The target is a DUF4258 domain-containing protein from the DPANN group of archaea. The binding site spans its N-terminal strand and neighbouring helices, where hydrophobic side chains lie among charged ones.

Target sequence: MKIINIEMHAFFRMIERGQRYGLDYIETKERAFNTVRSGRFAARKHLSKKHKTYCSYFSDNLSFFVVCLERDDKILIKTVIIEEGKE

Starting nanobody: QVQLVESGGGSVQAGGSLRLSCAASGSTSGIDIMGWFRQAPGKEREGVAALNTGSGSTYYANSVKGRFTVSLDNAKNTVYLQMNSLKPEDTALYYCAAFNLFWDSRSEVNDSDYWGQGTQVTVSA

Predicted structure:
Amino acid sequence: MKIINIEMHAFFRMIERGQRYGLDYIETKERAFNTVRSGRFAARKHLSKKHKTYCSYFSDNLSFFVVCLERDDKILIKTVIIEEGKE
Amino acid sequence: QVQLVESGGGSVQAGGSLRLSCAASGSTSGIDIMGWFRQAPGKEREGVAALNTGSGSTYYANSVKGRFTVSLDNAKNTVYLQMNSLKPEDTALYYCAAFNLFWDSRSEVNDSDYWGQGTQVTVSA
């Protein structure tokens, strides 16, 4: 089991992105962190081979893509992308 | 448990300044971030400004950058928001928040989030 972290600037950018779709802070945070826990791998965009991207789709037609750096004992969320539609 | 007490809200004309304070008490050792969110009528709560209590790093929403300054008095466990050049669109209920940015996957994500009751800021044209 790993600890999941997010850098402060990425956290607040994620909140801002969620707000554009009508999500409040709590919902956005929960979806992003649960996407790392329960989402599936997605090879949507290549930032570098160090990054892994997890994806979840939600009943309000929003997809979350959570780009992470993964180490032995922790997963660092680098960015959260929110889009309409399923991929 | 952590208790957050805000003060300093009020009414001001556009161009004016206000300083918000948030005093934290209780078991504060697990807090990574202290900062400010705001919620205007009909909108979702948005992040305004925050700092990492260990590193001193700061965050500002683009809409407030250059006008607002967040700071921390470690001795008093008090975070401040200096708001200058206020605009009518800054009108909102301002919340102090304290939380960490790490999560054990067995825990609920929001278990260690703490919020004040909010202080109203009203900026008239």

All structures and binding outcomes here are computed, not measured. Residues are numbered sequentially along each chain, not by an antibody scheme. Each trial makes swaps in the template, the best design so far.

## Trial 1: N100H/D113E

If N100H/D113E is made in the binder's CDR3 loop, does binding suffer?

Result: Yes, predicted binding suffers. Binder Asp113 hydrogen-bonds to target Tyr25 and forms a salt bridge with Lys29. With the longer glutamate, the pose shifts, the bridge disappears and a negative charge sits near target Asp24, a plausible cost. Binder position 100 has no stable contact either way.

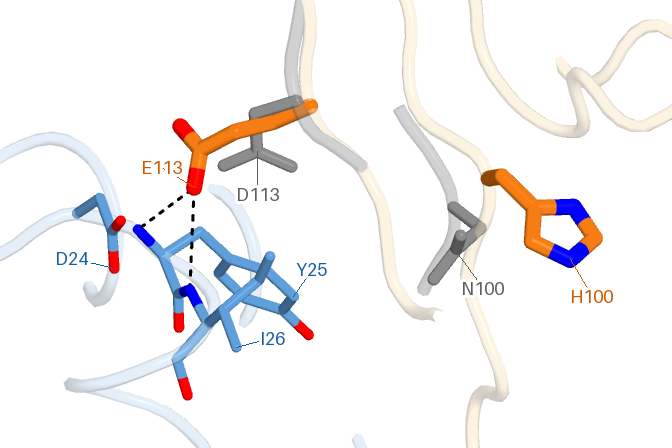
N100H/D113E near target Asp24, Tyr25 and Ile26, with the old binder overlaid on the new pose, old side chains gray, new ones orange and target residues blue. Dashes in these pictures mark polar contacts in a single prediction; the discussion ignores those that don't recur across predictions.

## Trial 2: F102W/N110H

Is F102W/N110H, in CDR3, a gain or a loss?

Result: A predicted gain, and the new template. Binder Trp102 touches target Ile3, whereas phenylalanine also reaches Asn5. Binder His110 preserves the hydrogen bond to target Glu30. These contacts do not explain the improvement.

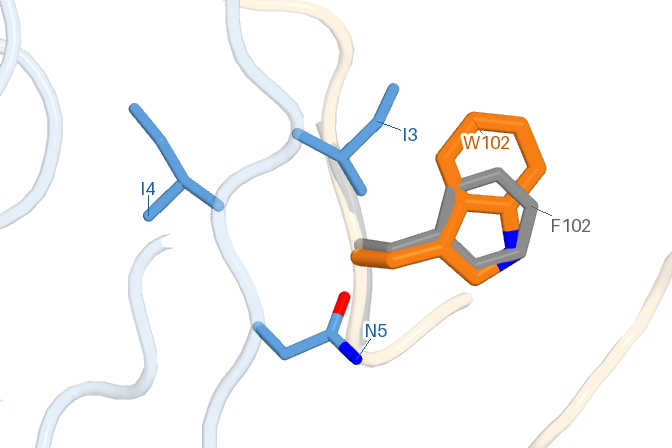
F102W beside target Ile3, Ile4 and Asn5.

## Trial 3: L51G/D104Y

Is L51G/D104Y, in CDR2 and CDR3, an upgrade over the template?

Result: Yes, a predicted upgrade, and both swaps carry forward. Binder Tyr104 keeps aspartate's contact with target Met1, adding packing against Ile3 and a backbone hydrogen bond to Arg37. Nearby, binder Trp102 now reaches target Lys74. A ring may cover this strand better, though the credit cannot be separated from binder Gly51, which, like leucine, only grazes target Met8.

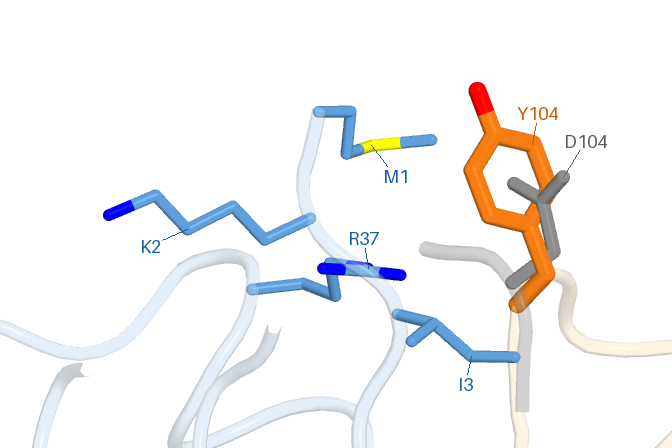
D104Y with target Met1, Lys2, Ile3 and Arg37.

## Trial 4: E108N/D113L

Would binding suffer with E108N/D113L in CDR3?

Result: Yes, modelled binding suffers badly. Binder Leu113 rests against target Tyr25 but cannot reproduce aspartate's hydrogen bond to it or the salt bridge to Lys29. That is the likelier cause, since binder position 108 makes no lasting contact before or after.

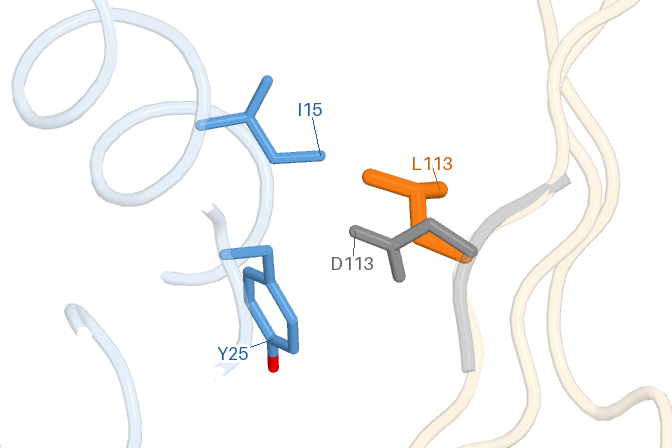
D113L with target Ile15 and Tyr25, the old binder overlaid on the new pose.

## Trial 5: G51L/W102F

Is G51L/W102F, which restores two starting residues, a gain or a loss?

Result: A large predicted loss. Binder Phe102 retains the template's contacts with target Ile3 and Asn5 but loses Lys74, while binder position 51 still just brushes target Met8. Either swap could be responsible.

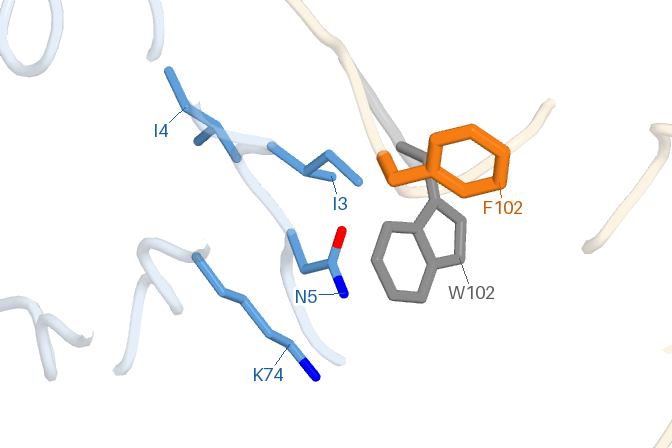
W102F beside target Ile3, Asn5 and Lys74.

## Trial 6: L101M

Is the CDR3 swap L101M an upgrade?

Result: No, it is a predicted sideways move, and the template keeps Leu101. Both residues pack against target Ile6 and Phe11 and hydrogen-bond through their backbone to Asn5 and Ile6. A flexible hydrophobic side chain of similar size apparently does the same job.

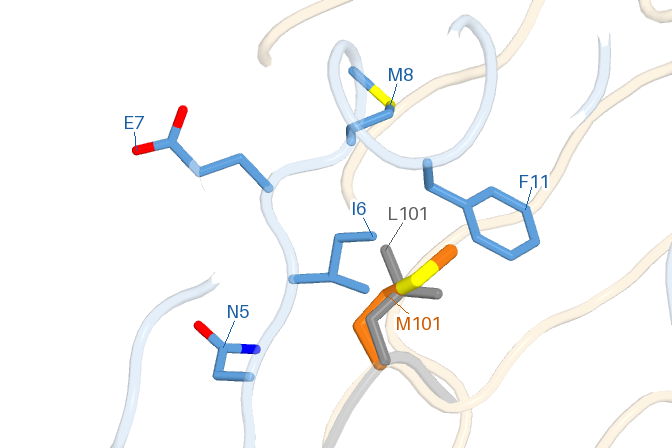
L101M with target Asn5, Ile6, Met8 and Phe11.

## Trial 7: L101F/R106S

If CDR3 takes L101F/R106S, does binding suffer?

Result: Yes, predicted binding falls sharply. Binder Phe101 still meets target Ile6 and Phe11 but loses the backbone hydrogen bonds, suggesting that the rigid ring disturbs strand pairing. Binder position 106 trades faint contact with target Glu30 and Phe33 for faint contact with Met1, and may also contribute.

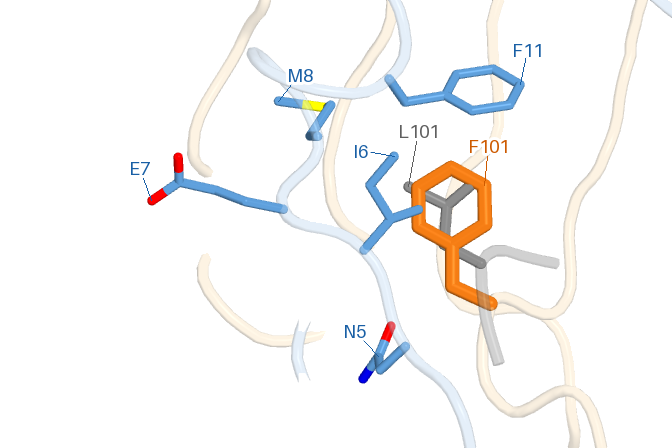
L101F with target Asn5, Ile6, Met8 and Phe11.

## Trial 8: F99L/W102F

Would you call F99L/W102F, in CDR3, a gain or a loss?

Result: A heavy computed loss. Binder Leu99 keeps phenylalanine's contact with target Phe11, but binder Phe102 gives up target Lys74. Binder Trp103 also loses touch with target Phe11. This trial alone cannot divide the blame.

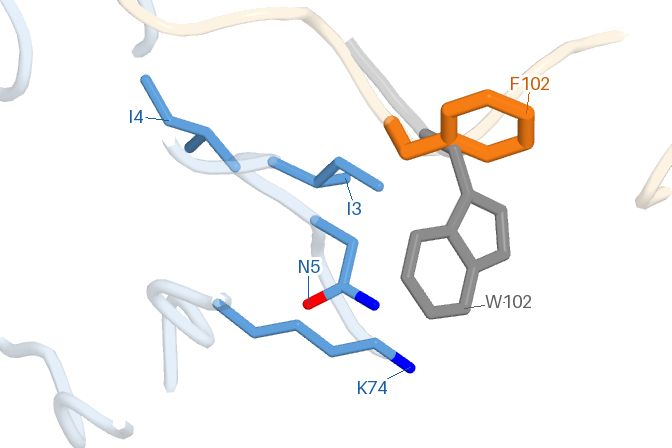
W102F with target Ile3, Asn5 and Lys74.

## Trial 9: V109I

Does V109I in CDR3 improve on the template?

Result: No, predicted binding holds steady, so Val109 stays. Both residues lie against target Lys29, Glu30 and Phe33, with a backbone hydrogen bond to Lys29. This helix face seems to accommodate the extra carbon without rewarding it.

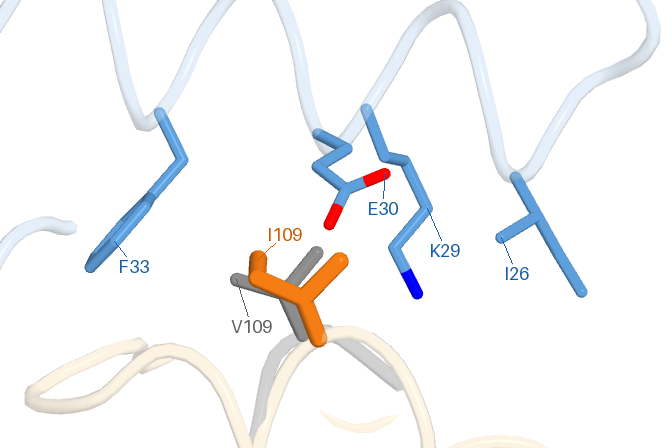
V109I against target Ile26, Lys29, Glu30 and Phe33.

## Trial 10: A50K/S105K

Would A50K/S105K, in CDR2 and CDR3, hurt binding?

Result: Yes, predicted binding is far worse. In the template, binder Ala50 sits against target Phe12 and binder Ser105 skims target Phe33. A long, charged lysine may fit poorly beside these rings, but the variant has no reliable pose from which to read contacts.

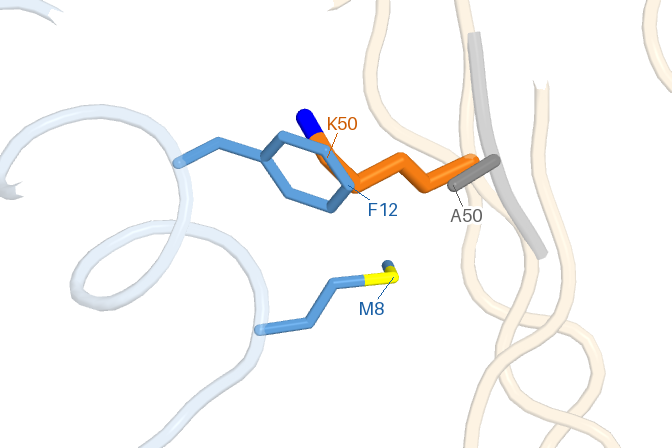
A50K near target Met8 and Phe12, with the variant overlaid on the earlier pose.

## Trial 11: W103F/Y104D

Is the CDR3 pair W103F/Y104D a gain or a loss?

Result: A large modelled loss. Binder Trp103 nestles among target Ile4, Ile6, Phe11, Lys29 and Phe33. Phenylalanine keeps the backbone bond to Ile4 but packs only against Phe33. Binder Asp104 also loses target Ile3, so reduced packing at both positions probably contributes.

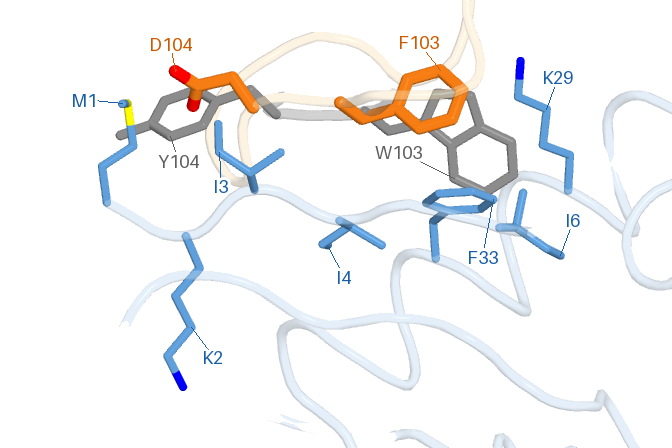
W103F/Y104D with target Met1, Ile3, Ile4, Ile6, Lys29 and Phe33.

## Trial 12: W103G

Is W103G alone an upgrade?

Result: No, it is a steep predicted downgrade. Glycine preserves the backbone hydrogen bond to target Ile4, but all of tryptophan's packing vanishes. The large ring system, bridging the target's strand and helices, appears to supply something backbone pairing cannot.

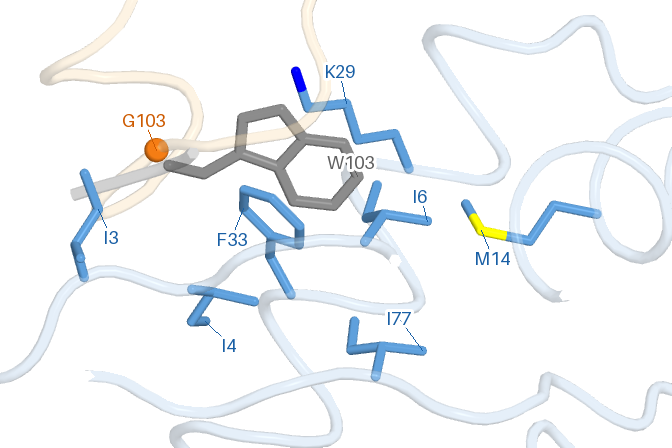
W103G among target Ile4, Ile6, Lys29 and Phe33.

## Trial 13: W103F/Y104G

If W103F/Y104G is made, does binding suffer?

Result: Yes, computed binding suffers greatly. Binder Phe103 retains target Lys29 and Phe33 but no longer packs against Ile4, Ile6 or Phe11. Binder Gly104 loses target Met1, Ile3 and the hydrogen bond to Arg37. Shrinking both residues likely leaves too much hydrophobic surface uncovered.

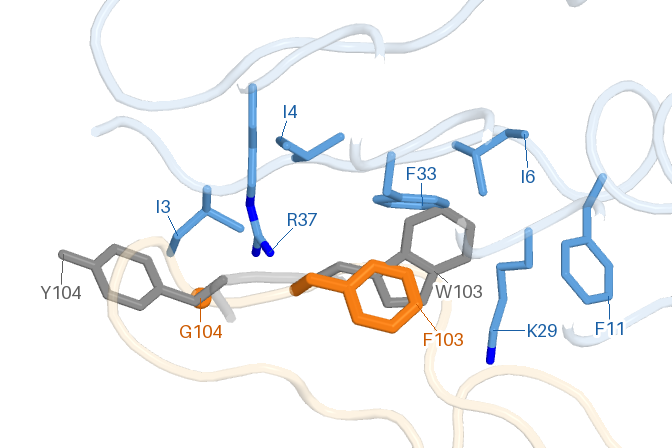
W103F/Y104G with target Ile3, Ile4, Ile6, Phe11, Lys29, Phe33 and Arg37.

## Trial 14: H110D

In your view, is H110D in CDR3 a gain or a loss?

Result: A large predicted loss. Binder His110 touches and hydrogen-bonds to target Glu30, whereas aspartate finds no stable partner. Repulsion between the two carboxylates is a reasonable explanation, and backbone hydrogen bonds to target Lys29 and Arg37 also disappear.

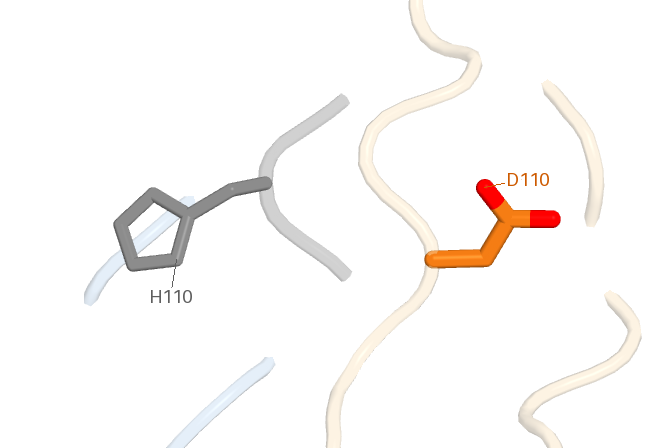
H110D, with the old binder overlaid on the new pose and no target residue near enough to draw.

## Trial 15: F99L

Is F99L by itself an upgrade?

Result: Yes, a predicted upgrade, and the new template. Leucine maintains the contact with target Phe11. Binder Phe37 gains packing against target Tyr25, and binder Tyr104 against target Lys2, though other contacts lapse. The smaller side chain may let the interface settle differently. This also points to W102F as the damaging swap in trial 8.

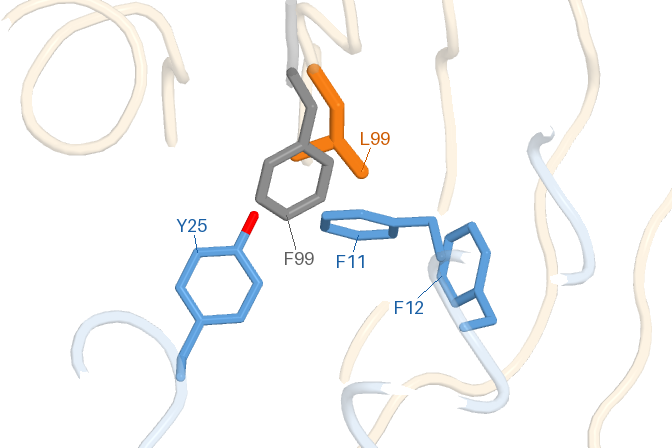
F99L with target Phe11, Phe12 and Tyr25.

## Trial 16: S57D/W102F

Would binding suffer with S57D/W102F, in CDR2 and CDR3?

Result: Yes, predicted binding weakens. Where binder Ser57 only grazes target Met8, aspartate packs against it and hydrogen-bonds to His9, but also approaches the negatively charged Glu7. Binder Phe102 again loses target Lys74. That loss, charge repulsion or both may outweigh the new contacts.

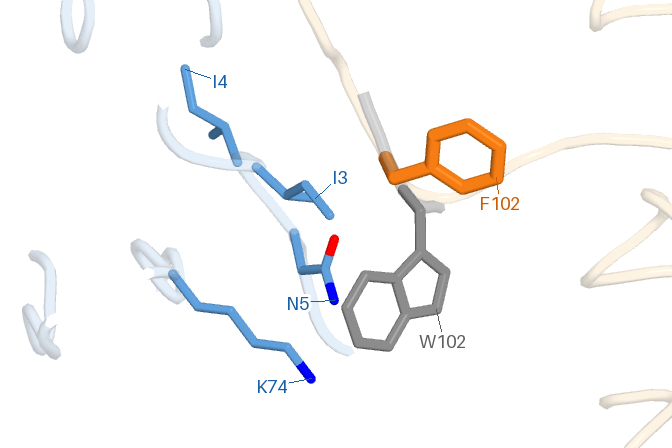
W102F near target Ile3, Asn5 and Lys74.

## Trial 17: T58V/D113P

Is T58V/D113P, in CDR2 and CDR3, a gain or a loss?

Result: A severe predicted loss, with no dependable pose. In the template, binder Thr58 bonds through its backbone to target His9, and binder Asp113 engages target Tyr25 and Lys29. Proline lacks aspartate's charge and constrains the backbone, making it a plausible culprit, although valine cannot be cleared.

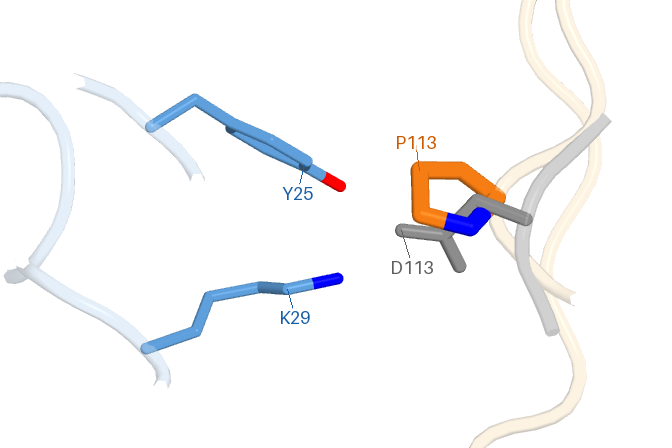
D113P near target Tyr25 and Lys29, with the variant overlaid on the earlier pose.

## Trial 18: G51L

Is G51L on its own an upgrade?

Result: No, it is a major predicted downgrade. Either residue scarcely meets target Met8, so direct contact does not explain it. However, binder Trp102, Trp103 and Tyr104 lose target Lys74, Phe11 and Lys2, respectively, suggesting that this CDR2 position indirectly affects how CDR3 sits.

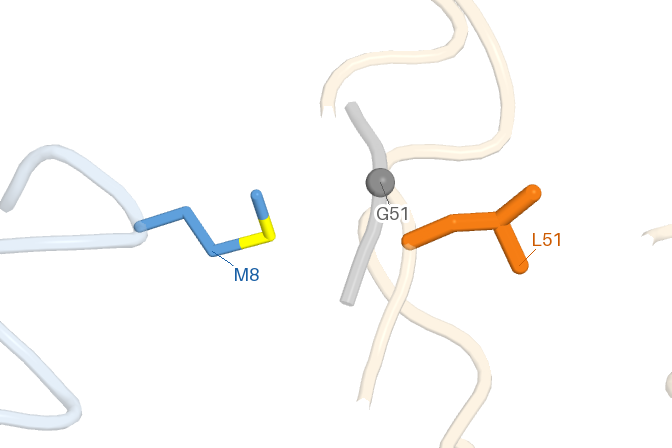
G51L near target Met8.

## The final design

The best design is the template from trial 15. It carries L51G/F99L/F102W/D104Y/N110H and is predicted to bind far better than the starting nanobody, with a confidently modelled interface.

Final sequence: QVQLVESGGGSVQAGGSLRLSCAASGSTSGIDIMGWFRQAPGKEREGVAAGNTGSGSTYYANSVKGRFTVSLDNAKNTVYLQMNSLKPEDTALYYCAALNLWWYSRSEVHDSDYWGQGTQVTVSA

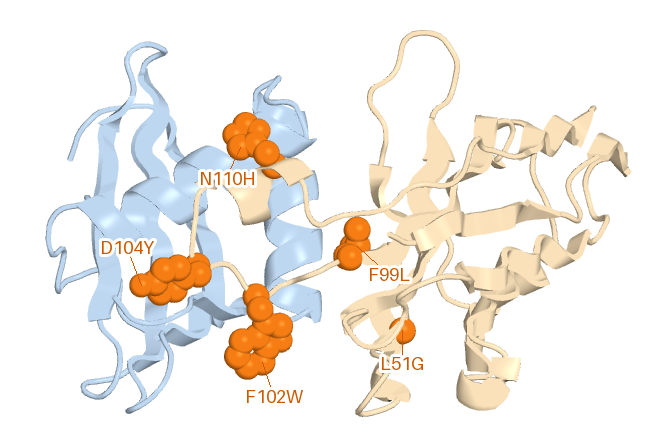
The final complex, with the target pale blue, the binder pale orange and side chains that differ from the start as orange spheres.

## What this target wants

The predictions favor a CDR3 that pairs with the target's N-terminal strand, through backbone bonds from binder positions 101 and 103 to target Ile6 and Ile4. On the binder, they favor leucine or methionine at 101, tryptophan at 102 to reach target Lys74, and tryptophan at 103 to span strand and helices. Binder Tyr104 covers the target's N-terminus, though its benefit is never isolated. The binder also does better with leucine than phenylalanine at 99, and with glycine than leucine at 51.

Along the helices, the models favor valine or isoleucine at binder position 109, histidine at 110 facing target Glu30, and aspartate at 113 facing target Tyr25 and Lys29. Binder Phe37, Ala50 and Tyr59 cover target Phe12.

They argue against shrinking either of the binder's tryptophans at 102 and 103, placing aspartate at 110 or restoring leucine at 51. Replacing Asp113, putting phenylalanine at 101 and adding lysines at 50 and 105 also look unfavorable, although that evidence comes only from paired swaps.